Researcher: A lone tryptophan sits between a lysine-rich stretch and a largely hydrophobic helix at this site on the GapR-like DNA-binding domain-containing protein from Alphaproteobacteria.

The target sequence is: MGGGSVAADELRLLIERAERLEEEKKGIAEDIKDVFAEGKSRGYDTKAMKKIMAIRKKPKEAWQEEESILETYMTALGMI

The starting minibinder, 77 residues long, is: SEEEEEIEELEKVLDLIVDFQFIFLKFVLKGLENPSLSKDQKTKLIQNYLSFVKYSNFVFDIFVDIIDELEEKIEEQ

Predicted complex (target, then binder):
């Protein structure tokens, strides 16, 4: 009885590689959690930190122009 | 684990909330270009957007609290 076939060995190695990457991903997630814990200990609002990260996933140009235009309309309408 | 999977899904929801705030802003600005809208209709459109941002930011904060609770549960294991 041979060990695995070449195809079975290839599949096992792919699975093992994915499993190692999942372990690394968990380690990175713990590192990110540690960054937020440090921020909290220094007095930062971690909810605001997560919100800023979500906002910054878009280019700053995408927000600046639209917010400026909205401000112009709000001024013209007497809302600010 | 189930907690880790929930955290990943909740983190995707946080990103979607912010993405939709941006999409809604673009939609509002497009609507404000419509010359058929009255001043009152334009004001209401902007007020609805601001209310959505306020409410969705509250939901965002609740989901962060839930994520924090799940992370504490994992540490206790």
């Amino acid at each position: 009885m041979g060990g695995g076939s070449v195809a079975a060995d290839e599949l096992r190695l792919l699975i093992e590689r994915a499993e190692r990457l999942e372990e690394e991903k968990k380690g990175i997630a713990e590192d990110i959690k540690d960054v937020f814990a440090e921020g909290k200990s220094r007095g930062y609002d971690t909810k605001a930190m997560k919100k800023i990260m979500a906002i910054r996933k878009k280019p700053k140009e995408a927000w600046q122009e639209e917010e400026s235009i909205l401000e112009t309309y709000m001024t013209a309408l007497g809302m600010i | 684990s189930e907690e880790e999977e929930e955290i990943e899904e909740l983190e995707k929801v946080l990103d979607l909330i912010v993405d939709f705030q941006f999409i809604f802003l673009k939609f509002v600005l497009k609507g404000l270009e419509n010359p058929s809208l009255s001043k009152d209709q334009k004001t209401k459109l902007i007020q609805n957007y601001l209310s959505f941002v306020k409410y969705s930011n509250f939901v965002f904060d609740i989901f962060v609290d839930i994520i924090d609770e799940l992370e504490e549960k994992i540490e206790e294991q």

How do they meet?

Modeller: All the structures and binding changes here are computed predictions, not measurements. The binder's first helix runs across the target's A54, I55, W63 and L70. Its second reaches from the target's L77 and M79 to the lysines K47, K50 and K51.

Researcher: What does T43I do in the binder's second helix?

Modeller: Predicted affinity stays about level. Threonine already rests against the target's M79, and isoleucine reaches L77 as well, but the extra hydrophobic contact brings no evident benefit. The starting design stays.

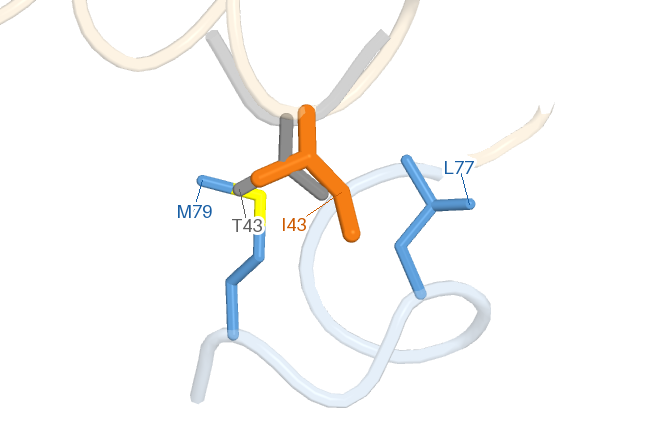
T43I is shown with the old side chain in gray, the new one in orange, and target residues L77 and M79 in blue. Dashes in these pictures mark polar contacts in a single prediction; the text follows the consensus of the predictions, so the two can differ.

Researcher: And V64E+E75D, farther along that helix?

Modeller: A large predicted loss, so neither is kept. The binder's V64 lies against target K47 and K50, while its E75 pairs with K33. The variant cannot be placed reliably, so its contacts are unknown. Glutamate may cover the lysines' hydrocarbon stems poorly, but the two substitutions are not separated here.

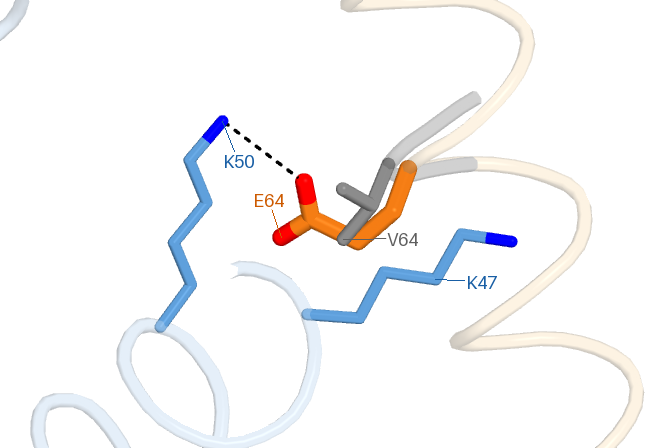
V64E is shown with target residues K47 and K50.

Researcher: What about E4D+F22K in the first helix?

Modeller: The modelled interaction gets weaker, and the pair is dropped. The binder's F22 nestles among target K58, W63 and E66. Lysine keeps the first two contacts and hydrogen-bonds to the target's I55 backbone, but loses E66. Replacing a ring with a positive charge beside K58 is a plausible cost. Binder position 4 loses only a glancing touch on target K26.

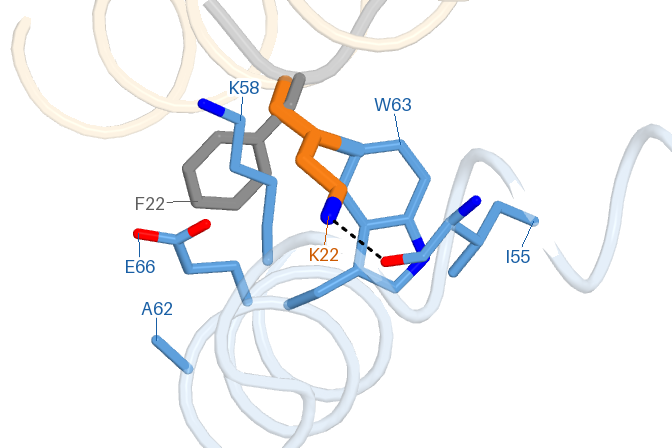
F22K is shown among target residues I55, K58, A62, W63 and E66.

Researcher: How does N57D+D68E+E76Q fare in the second helix?

Modeller: Predicted affinity rises, making this the best design so far. The binder's D57 forms a salt bridge with target K51, which asparagine only grazed. Its longer E68 trades a faint contact with K50 for a salt bridge to K40 and a hydrogen bond to T46. Position 76 has no lasting contact either way, and binder E11 now pairs with target K50. Better-placed acids probably suit these lysines, though no single substitution can take the credit.

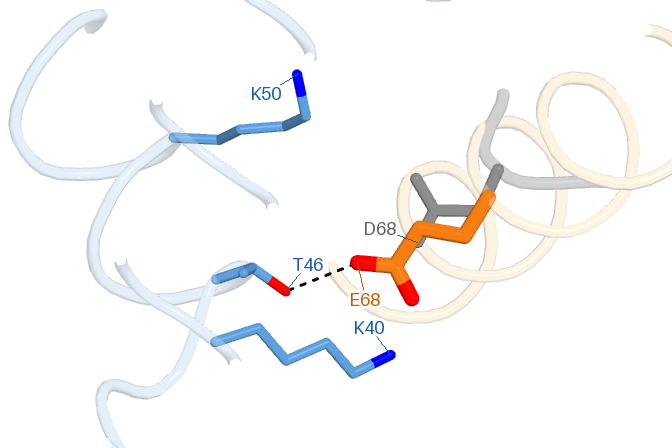
D68E is shown with target residues K40, T46 and K50.

Researcher: On that background, what comes of T43I+D61N?

Modeller: Essentially no predicted change, and neither carries forward. Isoleucine again adds target L77 to M79, and binder position 61 leans on target K47 with or without its charge. The binder's E68 loses its bridge to K40, suggesting that this bridge is dispensable or compensated.

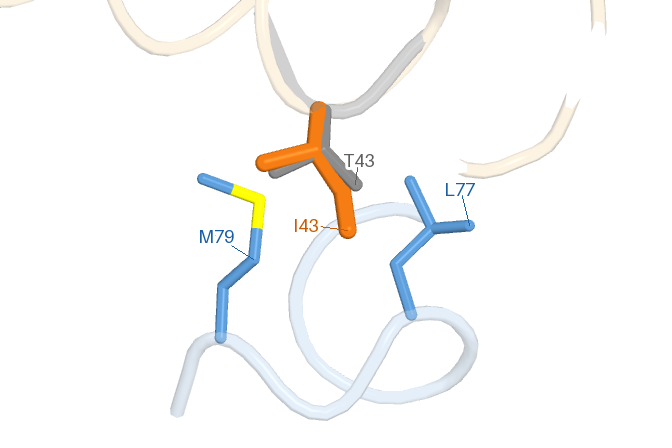
T43I is shown beside target residues L77 and M79.

Researcher: And F22Y+D61N+E75D, across both helices?

Modeller: The modelled interaction holds steady, so the design stays as it is. Tyrosine preserves the ring's contacts with target K58, A62, W63 and E66, adding a hydrogen bond to E66. The binder's N61 still meets K47, and its D75 still pairs with K33. That tolerance points toward V64E as the likelier cause of the earlier large predicted loss.

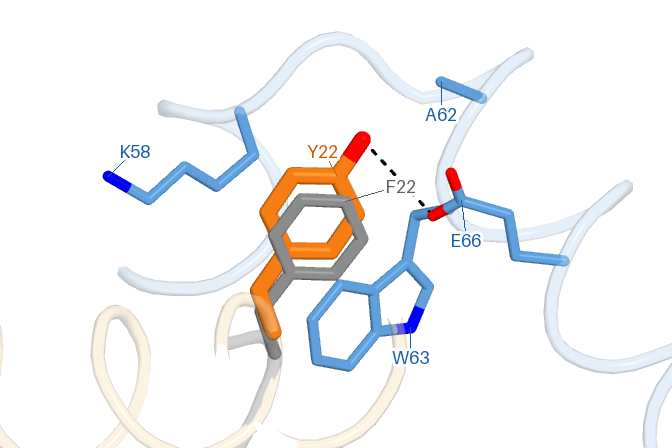
F22Y is shown among target residues K58, A62, W63 and E66.

Researcher: What happens with D15Y+F22N+T43I?

Modeller: This combination is expected to hurt and is set aside. The binder's small, polar N22 retains only target W63 from the ring's former neighbours. Its Y15 lies against A54 and K57 but gives up aspartate's salt bridge to K57, while I43 adds L77 as before. Since T43I alone is neutral, the lost ring or charge pair is probably responsible.

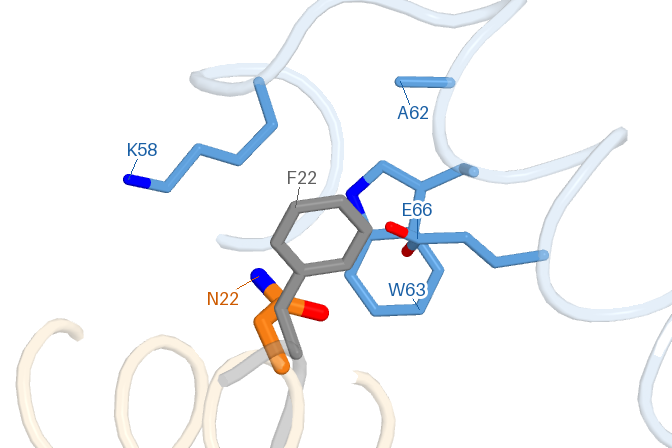
F22N is shown with target residues K58, A62, W63 and E66.

Researcher: What about L14D+F60Q, one in each helix?

Modeller: Predicted affinity falls sharply, and the variant is discarded. Beforehand, the binder's F60 lies across target K50 and K51, and its L14 just brushes K50. Afterward, no dependable bound arrangement emerges. Making both side chains polar could remove hydrophobic cover from the lysine stems or disturb the binder's own helix packing.

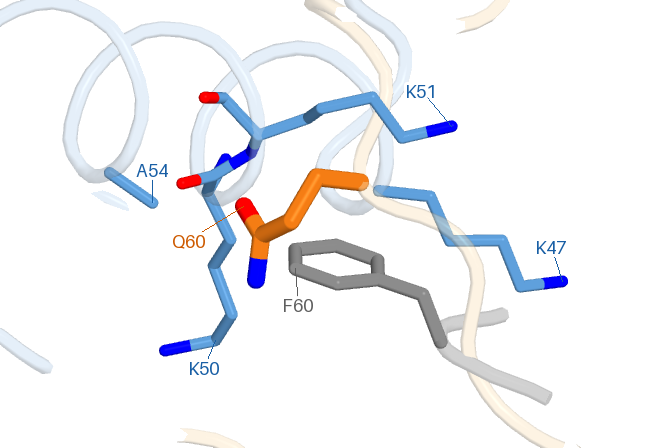
F60Q is shown near target K47, K50, K51 and A54, with the variant laid onto the earlier design's pose.

Researcher: And V18M+E33Y+E68L?

Modeller: The modelled interaction gets much weaker, so none is retained. The binder's M18 meets target A54 and I55 as valine did, and its Y33 makes fuller contact with Y73. Its L68 rests on K50 but cannot make glutamate's bonds to K40 and T46. Nearby contacts shift too: binder E71 moves from target K33 to K50, and E75 loses its K33 bridge. Lost polar contacts or crowding by methionine could contribute.

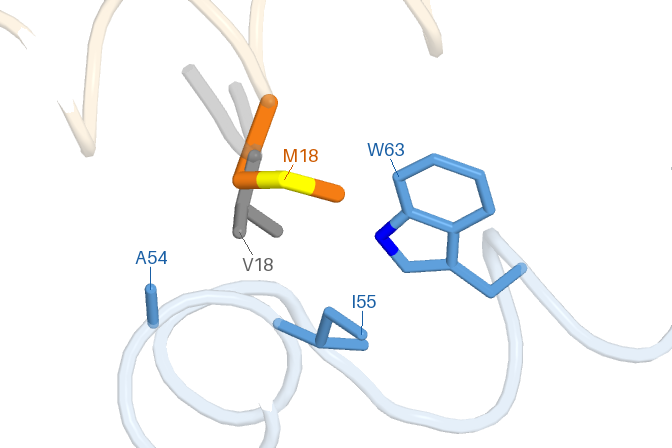
V18M is shown beside target residues A54, I55 and W63.

Researcher: What does Y49R do in the second helix?

Modeller: There is no clear predicted gain or loss, and tyrosine stays. Arginine exchanges packing against target L70 for a salt bridge with E67, perhaps an even trade.

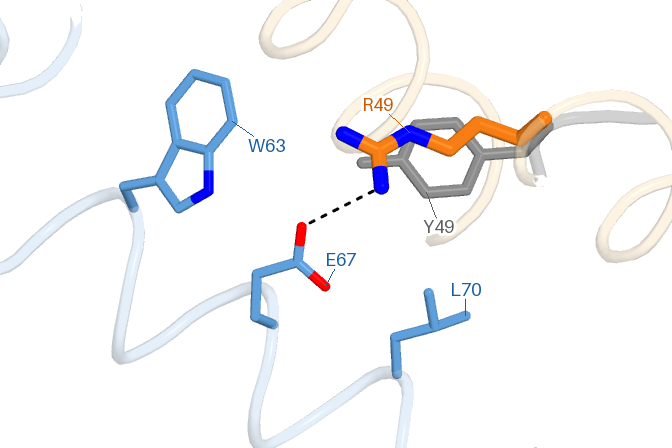
Y49R is shown with target residues W63, E67 and L70.

Researcher: And I23D in the first helix?

Modeller: It is expected to help, and joins the best design so far. Neither side chain makes sustained contact with the target, and the only addition is binder E75 settling against target K33. The contacts do not explain this result.

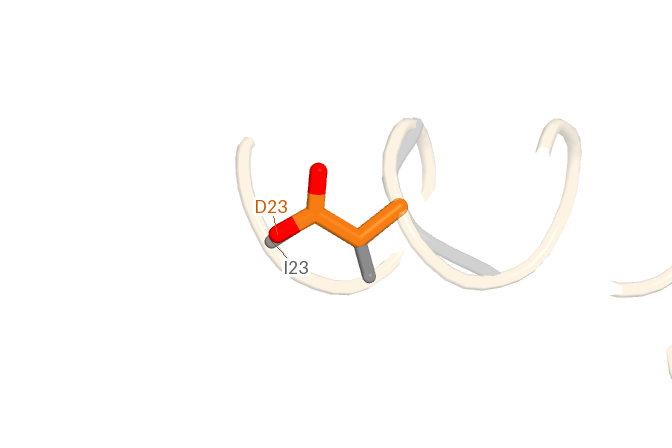
I23D is shown with no target residue close enough to draw.

Researcher: With D23 in the binder, how does Y49R fare?

Modeller: Predicted affinity again hardly moves, and arginine is left out. It makes the same switch from target L70 to E67, while binder Q21 gains a hydrogen bond to target K51. Position 49 seems to accept either chemistry.

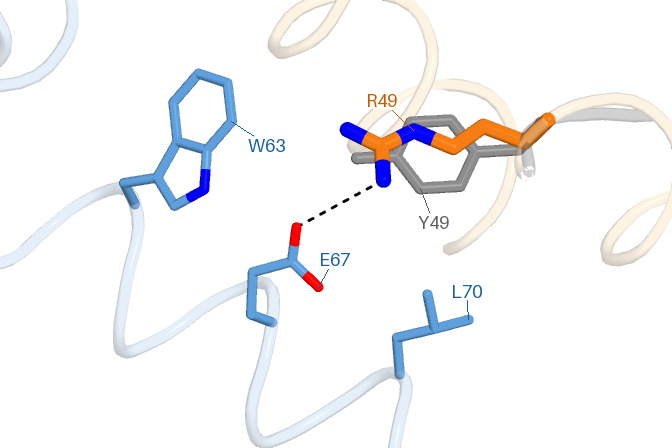
Y49R is shown near target residues W63, E67 and L70.

Researcher: What about V13I in the first helix?

Modeller: The modelled interaction is about as strong as before, so valine remains. Neither residue engages the target consistently. Elsewhere, binder E4 loses its bridge to target K26, while the binder's own K26 meets target E66, with no apparent net effect.

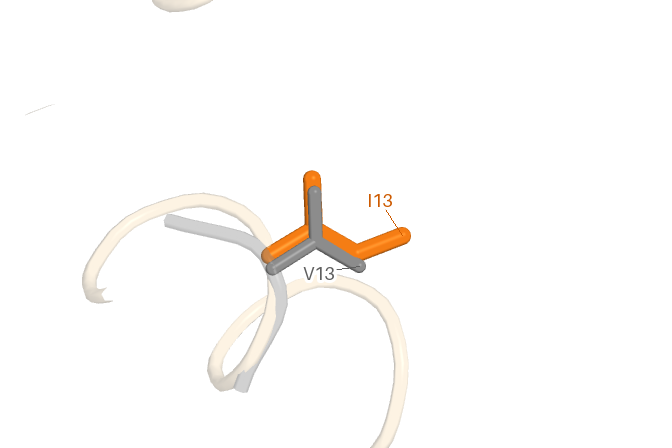
V13I is shown without target residues, as none lies near enough.

Researcher: And Q47R in the second helix?

Modeller: It is expected to make little difference and is not adopted. Glutamine and arginine both merely skim target M79, whose side chain offers no charge to pair with.

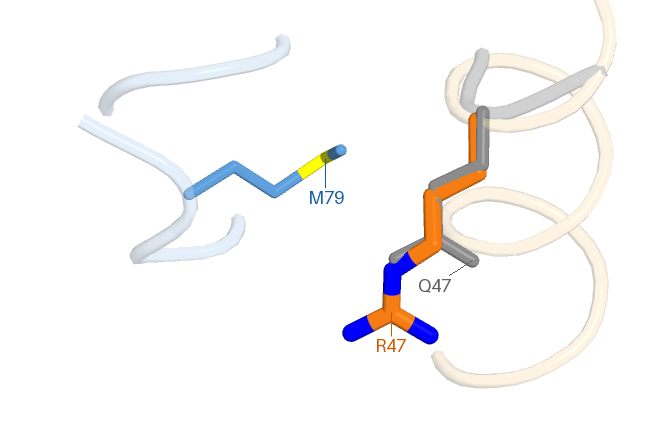
Q47R is shown beside target residue M79.

Researcher: What comes of L25V+L32F+E33F, toward the end of the first helix?

Modeller: A predicted loss, so the design is unchanged. The binder's shorter V25 keeps target E66 but no longer reaches L70. Its F32 adds L77 to the existing Y73 contact, and F33 meets Y73 more fully than glutamate did. The added aromatic contacts may fail to repay the lost reach, or the rings themselves may fit poorly.

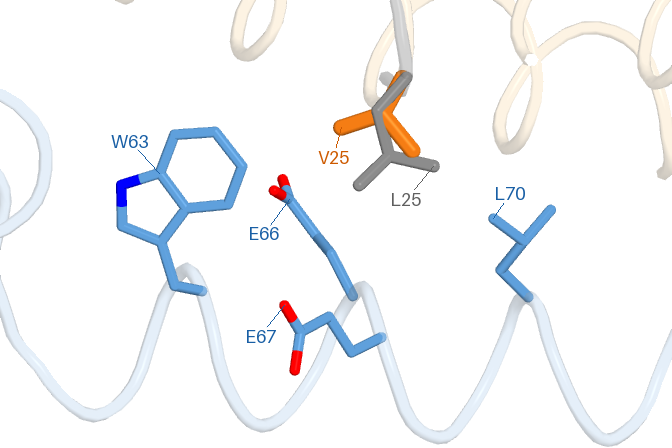
L25V is shown among target residues W63, E66, E67 and L70.

Researcher: And E11N+L29V in the same helix?

Modeller: Predicted affinity rises, and both are kept. The binder's N11 gives up the salt bridge to target K50, and its V29 keeps E66 and I69 while releasing L70. Meanwhile, binder L32 gains contact with L70 and a backbone hydrogen bond to Y73. The smaller valine may let this end settle more snugly, but neither substitution is tested alone.

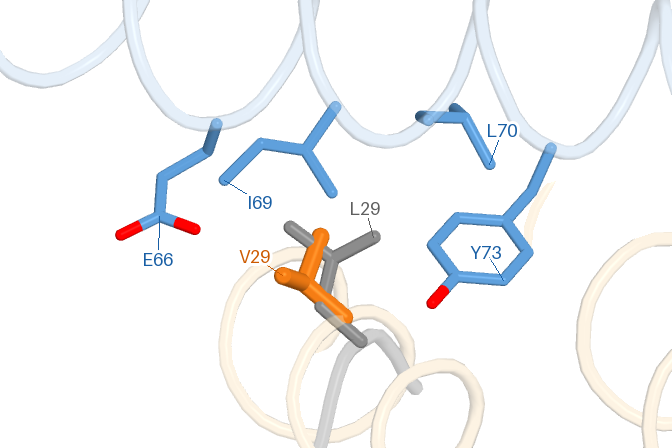
L29V is shown with target residues E66, I69, L70 and Y73.

Researcher: Which design comes out best overall?

Modeller: The one carrying E11N+I23D+L29V+N57D+D68E+E76Q, with a large predicted gain over the start and a confidently modelled interface.

Its sequence is: SEEEEEIEELNKVLDLIVDFQFDFLKFVVKGLENPSLSKDQKTKLIQNYLSFVKYSDFVFDIFVDIIEELEEKIEQQ

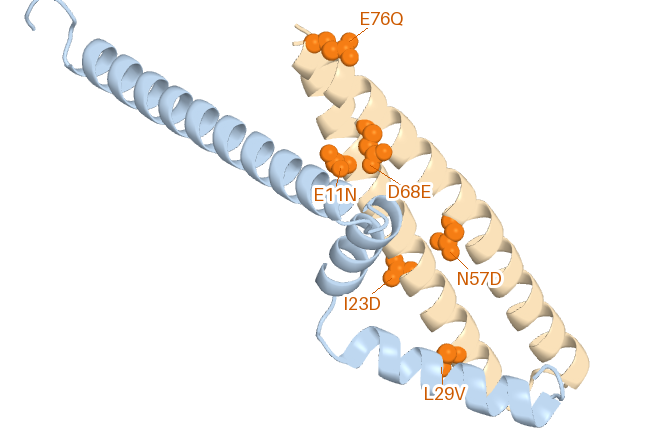
The final complex shows the target in pale blue and the binder in pale orange, with side chains that differ from the start as orange spheres.

Researcher: What does this target want from a binder?

Modeller: The predictions favor a hydrophobic face bordered by acids. On that face, binder V18 meets target A54 and I55, a phenylalanine or tyrosine at 22 sits beside W63, and binder L25, V29, L32 and I46 cover the helix around target L70. Binder F60 and V64 supply nonpolar surfaces for the target's lysine stems. Around them, binder D15, D19, D57, D65 and E68 pair with target K57, K58, K51, K47 and K40, respectively. Aspartate is also favored at binder position 23, for unclear reasons, while 43, 47 and 49 tolerate the alternatives tried.

The predicted losses all come from combined substitutions, so the cautions are tentative. Avoid replacing the binder's ring at 22 with a nonaromatic polar residue, making 14, 60 or 64 polar, shortening 25, enlarging 18, or removing the acids at 15 and 68. Even among this target's many lysines, the predictions favor acids that reach the charged tips while leaving the hydrophobic packing intact.